Researcher: The target is a DUF7674 domain-containing protein from Nocardioides, possibly just one domain of it. Its site is mostly helical, with some loop, and mixes hydrophobic and charged side chains.

Target sequence: MSDEYQAFIDAVLEAAPEVGDALRAQGEDTAPDLEIPVLWLGLVGRAVATCLPRMSPDVASRVFGTVEHHLAHGSESMSTAVATGFLESVAGAVSADRLAPDLLAGVLGPESRAYIDAWDQFTLGRSSLEGS

Starting minibinder: MKKKKLKERKIRFFSGGKFYLVTFRLPAEVNFRELFSAVRAYLPDIDINKPNSEKIWEKFQRKIAKRFPDAQIEIEEEDDDD

Structure prediction before any mutation:
Amino acid sequence: MSDEYQAFIDAVLEAAPEVGDALRAQGEDTAPDLEIPVLWLGLVGRAVATCLPRMSPDVASRVFGTVEHHLAHGSESMSTAVATGFLESVAGAVSADRLAPDLLAGVLGPESRAYIDAWDQFTLGRSSLEGS
Amino acid sequence: MKKKKLKERKIRFFSGGKFYLVTFRLPAEVNFRELFSAVRAYLPDIDINKPNSEKIWEKFQRKIAKRFPDAQIEIEEEDDDD
């Protein structure tokens, strides 16, 4: 249901309004793009990755807690969009040296970490987050 | 006009009950992992919005061109004459 995407971004922006500024700086809208929702969540992940170094621990915990909640408890399509869109995007920022591995490792919930570890093993043959 | 050669990879994806052959052509220095992930995110979106696939394809192309100006992507639905 489209309400899940709206609930996700509303929670993220409530915790971290600066993510909205980062999305707009990328040329994106803060409203979910229901024509390309998985790709849109990837763009949200990219925006979050740019903000994360300056987030307080409490703000980061709330953002990634929202990510973890929708990954673990969302509909099948929402869980897939969070994993393939959002989580692969933030993992991409780490492997591209735009985000420190220990910073991401320190905020991920258990399902989110398990997904990224599996993705890293598949694409890199190693964890991008170990060494943090 | 000839550039340094592009490296080509062909990867077969299964999405929404269909097989797609995706051809990636990119310079060796371009980060393939992020481009691969973007294509993975796009394929489920095609399946969701079948009636508007041409419009969705154009939107996808614009976003990819902005992020990866030196990459070429071709997506072909494979003929599956079942």

Modeller: Every structure here, and every gain, loss or lack of change in binding, is a computational estimate rather than a measurement.

Researcher: What happens with glycine in place of the binder's Ser37, valine in place of Pro44 and proline in place of Asp80?

Modeller: This mutant is predicted to bind far better and becomes the working design. In the binder's first helix, Gly37 gives up a hydrogen bond to target Glu88, while Val44 packs against target Val38, which proline only grazed. Position 80, in a loop, stays clear of the target. Better hydrophobic packing may help, but no edit is isolated.

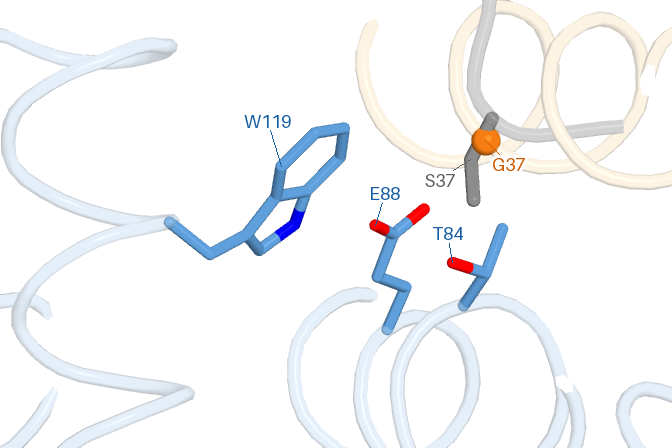
Glycine in place of Ser37 near target Thr84, Glu88 and Trp119, with the old side chain gray, the new orange and the target blue. In every panel, a dashed line is a polar contact in that particular model; the description keeps to bonds found in a majority of the models.

Researcher: And alanine in place of Val44, with asparagine in place of Asp45?

Modeller: The pair is expected to reduce affinity sharply. Ala44 still touches target Val38. Asp45, also in the first helix, hydrogen-bonds to the backbone of target Val38 and Leu39, but asparagine keeps only the Val38 bond. A carboxylate may suit those backbone groups better.

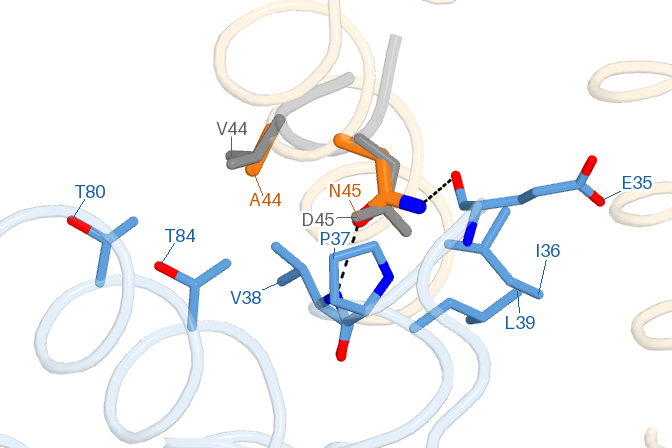
Alanine in place of Val44 and asparagine in place of Asp45, near target Ile36, Val38 and Leu39.

Researcher: What about glutamine in place of Arg33 and isoleucine in place of Asp45?

Modeller: They are predicted to destabilize the complex severely, leaving no reliable pose to inspect. Arg33, in the first helix, had a salt bridge to target Asp120 and hydrogen bonds to target Ala91, Ser95 and Thr123. Isoleucine's side chain cannot make aspartate's hydrogen bonds. Either edit could be responsible.

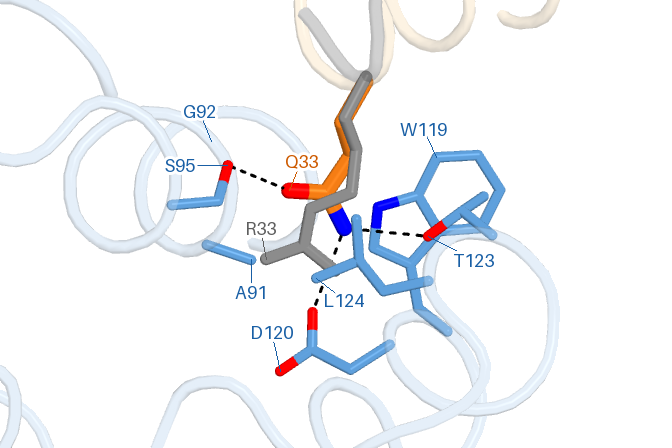
Glutamine in place of Arg33, near target Ser95, Asp120 and Thr123.

Researcher: Serine in place of Asn31, leucine in place of Arg40 and arginine in place of Lys63?

Modeller: Predicted affinity is about unchanged, so the working design stays. Loop residue 31 loses its contacts with target Ser95 and Ala96. Leu40, in the first helix, drops the salt bridge to target Glu88 but packs against target Thr84 and Trp119. Arg63, in the second helix, keeps lysine's salt bridge to target Glu28.

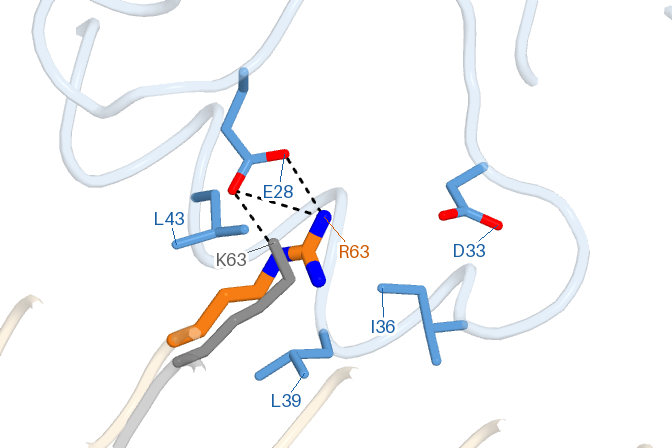
Arginine in place of Lys63, near target Glu28, Ile36 and Leu43.

Researcher: Leucine in place of Arg33, methionine in place of Arg40 and tryptophan in place of Lys63?

Modeller: This combination is predicted to impair binding. The salt bridges to target Asp120, Glu88 and Glu28 all go, along with position 33's hydrogen bonds. The new side chains still pack against the target, which perhaps cannot compensate for so much lost polar contact.

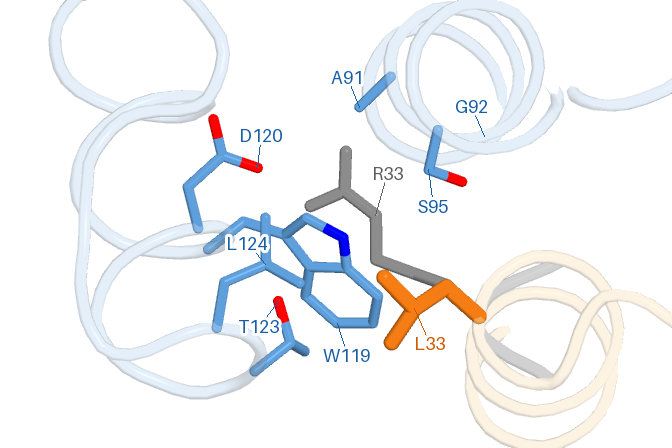
Leucine in place of Arg33, near target Ser95, Thr123 and Leu124.

Researcher: How about threonine in place of Ile56 and tyrosine in place of Phe60, both in the second helix?

Modeller: The mutant is predicted to bind worse. Tyr60 gains packing against target Ile36 and Leu39, but the smaller Thr56 hardly reaches Ile36. Binder Asn49 also loses its hydrogen bond to the backbone of target Leu34. Those losses may outweigh the gain.

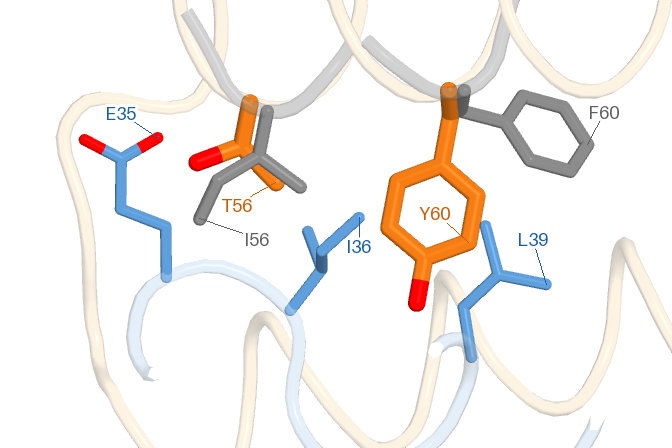
Threonine in place of Ile56 and tyrosine in place of Phe60, near target Ile36 and Leu39.

Researcher: And glutamine in place of Arg33 alone?

Modeller: That is expected to enhance affinity, and it joins the working design. Glutamine replaces the salt bridge to target Asp120 with a hydrogen bond, keeps those to target Ser95 and Thr123, and still packs against target Trp119 and Leu124. A shorter, neutral polar group apparently suits this spot. It also points to Ile45 as the cause of the earlier lost pose.

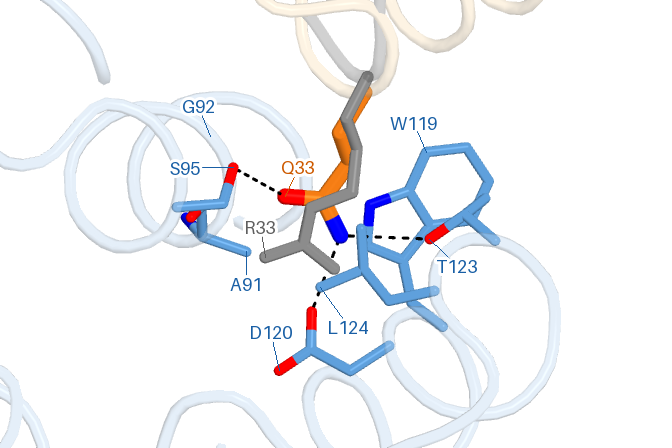
Glutamine in place of Arg33, near target Ser95, Trp119, Asp120 and Thr123.

Researcher: Asparagine in place of Phe36, tyrosine in place of Arg40 and glutamine in place of Lys66?

Modeller: A large reduction in affinity is expected. In the first helix, Phe36 lay against target Trp119, Phe122 and Thr123, a patch asparagine only brushes. Tyr40 loses arginine's contacts with target Glu88, Tyr115 and Trp119. In the second helix, Gln66 loses a hydrogen bond to the backbone of target Gln26. The cost cannot be divided among them.

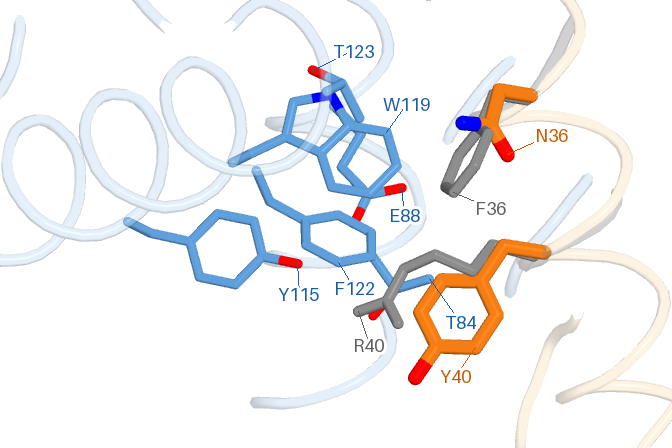
Asparagine in place of Phe36 and tyrosine in place of Arg40, near target Glu88, Trp119 and Phe122.

Researcher: Leucine in place of Met1?

Modeller: Binding is predicted to stay much the same, and the edit is not kept. Neither side chain at this end of the binder makes lasting contact with the target.

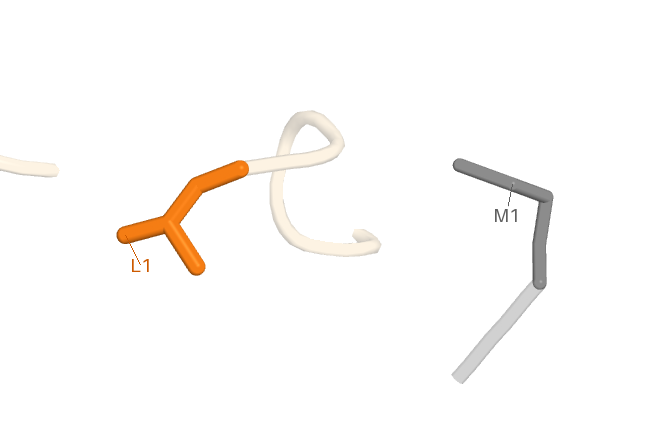
Leucine in place of Met1, with the old binder laid onto the new pose and no target residue close enough to draw.

Researcher: Histidine in place of Arg40, leucine in place of Tyr42 and phenylalanine in place of Ile56?

Modeller: Together they are predicted to destabilize the complex. His40 hydrogen-bonds to target Glu88 instead of forming a salt bridge, Phe56 still packs against target Ile36, and first-helix position 42 stays off the target. Binder Lys55 loses its salt bridge to target Glu35, and binder Asn49 its bond to target Leu34, so the bulkier Phe56 may disturb its neighbours.

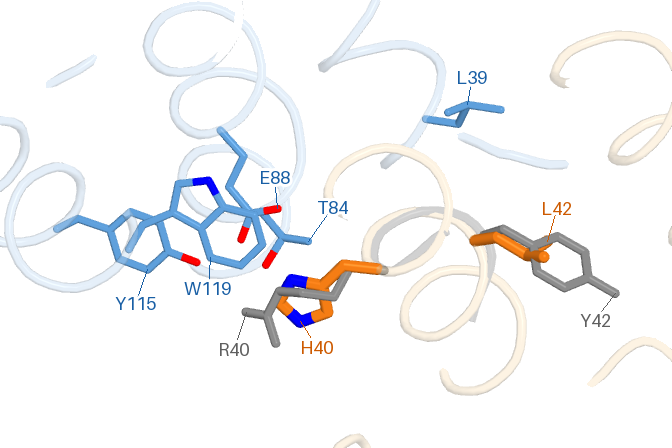
Histidine in place of Arg40 and leucine in place of Tyr42, with target Leu39, Glu88 and Trp119.

Researcher: Glutamine in place of Gly37, asparagine in place of Arg40 and valine in place of Ala41?

Modeller: The prediction is for much worse binding. Gln37 adds hydrogen bonds to target Thr84, Gly85 and Ser89, and Val41 reaches Thr84 as well as target Val38 and Leu39. Asn40, however, loses the salt bridge and scarcely meets the target. Extra bulk at 37 and 41 may also crowd the first helix.

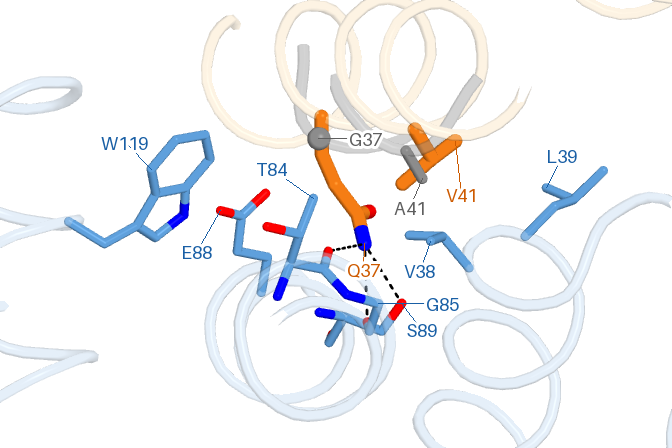
Glutamine in place of Gly37 and valine in place of Ala41, near target Val38, Thr84 and Ser89.

Researcher: Threonine in place of Phe36?

Modeller: Affinity is expected to hold roughly steady, so the working design stands. Threonine keeps only the packing against target Trp119, but Ile11 and Phe13 on the binder's first strand now meet target Phe122, with Phe13 also reaching Trp119. They seem to take over the lost ring's role.

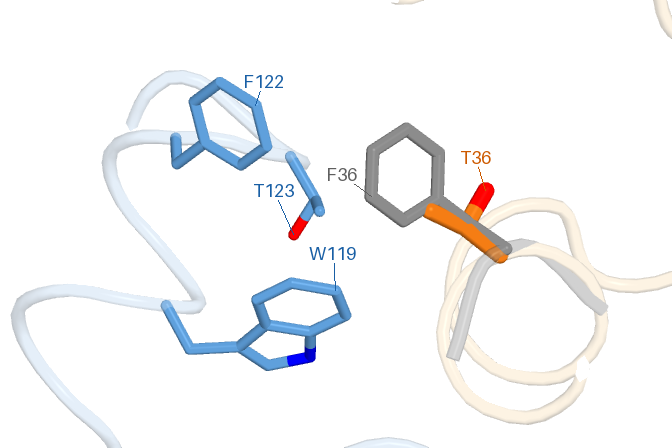
Threonine in place of Phe36, near target Trp119, Phe122 and Thr123.

Researcher: Aspartate in place of Asn31, with alanine in place of Phe36?

Modeller: These edits are predicted to stabilize the complex, and both enter the working design. Asp31 retains a hydrogen bond to target Ser95, though binder Gln33 loses its own. Ala36 touches target Trp119, and binder Ile11 and Phe13 again cover the aromatic patch. A small residue may make room for them, but neither edit can be credited alone.

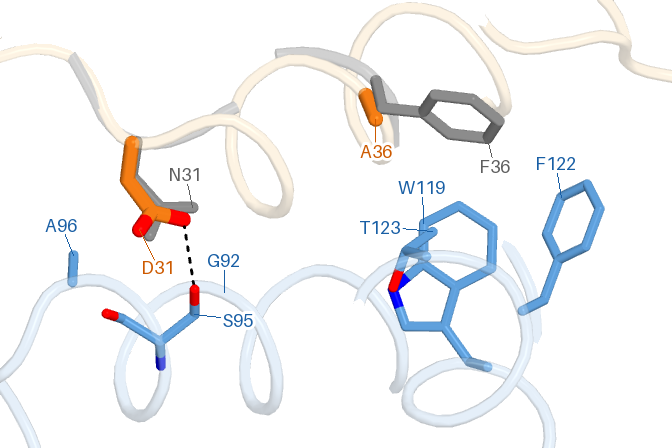
Aspartate in place of Asn31 and alanine in place of Phe36, near target Ser95, Trp119 and Phe122.

Researcher: Leucine in place of Ala41 and methionine in place of Asp45?

Modeller: This is predicted to impair binding severely, and no dependable pose emerges. Methionine cannot reproduce aspartate's bonds to the backbone of target Val38 and Leu39, and leucine may not fit where alanine rested against those residues.

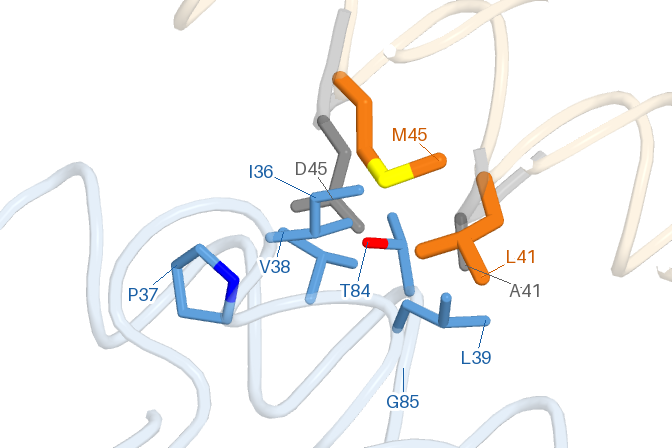
Leucine in place of Ala41 and methionine in place of Asp45, near target Ile36, Val38 and Leu39.

Researcher: Aspartate in place of Ala38, histidine in place of Arg40 and methionine in place of Lys63?

Modeller: The mutant is predicted to bind better and becomes the working design. His40 adds a hydrogen bond to target Glu88 and packing against target Trp119. Met63 gives up the salt bridge to target Glu28 and lies against target Leu39 and Leu43. Binder Tyr42 now meets Leu39 too, while first-helix Asp38 only skims it. Since His40 also appeared in a mutant predicted to bind worse, its value may depend on context.

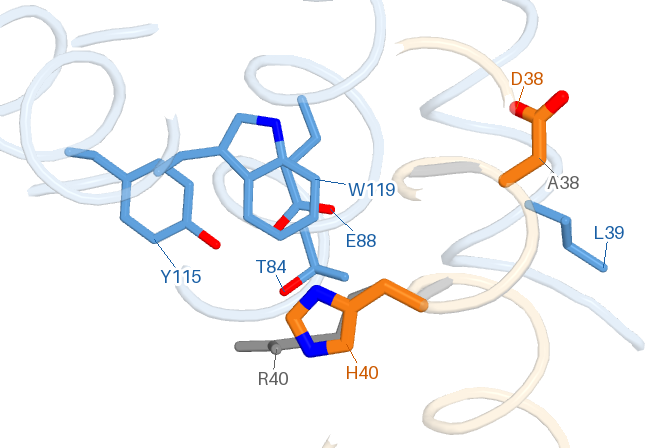
Aspartate in place of Ala38 and histidine in place of Arg40, near target Leu39, Glu88 and Trp119.

Researcher: Isoleucine in place of Ala41?

Modeller: By itself it is expected to reduce affinity greatly, and it is not kept. The binder adopts a different pose, with Ile41 against target Gly42 instead of Val38 and Leu39. The original space probably takes only a small side chain.

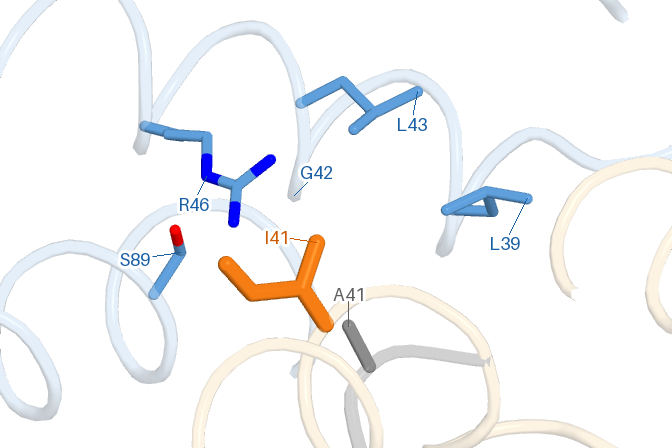
Isoleucine in place of Ala41 near target Leu39 and Gly42, with the old binder laid onto the new pose.

Researcher: Which design is best overall, and what does this target want?

Modeller: The working design, predicted to bind far better than the start, carries Asp31, Gln33, Ala36, Gly37, Asp38, His40, Val44, Met63 and Pro80.

Final sequence: MKKKKLKERKIRFFSGGKFYLVTFRLPAEVDFQELAGDVHAYLVDIDINKPNSEKIWEKFQRMIAKRFPDAQIEIEEEDPDD

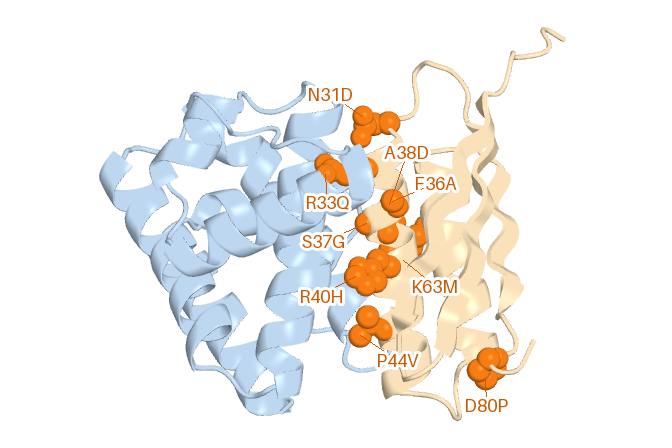
The whole final complex, target pale blue and binder pale orange, with side chains that differ from the start as orange spheres.

Modeller: The predictions favor a first helix with alanine at 41, aspartate at 45 bonding to the backbone of target Val38 and Leu39, and glutamine at 33 bonding to target Asp120 and Thr123. Less certainly, they favor glycine at 37, valine at 44 and a residue at 40 that reaches target Trp119 and Glu88. Position 36 can be small when binder Ile11 and Phe13 cover target Trp119 and Phe122.

In the second helix, the favored design has isoleucine at 56 and methionine at 63 against target Ile36, Leu39 and Leu43, with lysines at 55 and 59 pairing with target Glu35. Above all, avoid enlarging the binder's Ala41 or replacing its Asp45: every mutant that does either is predicted to bind far worse.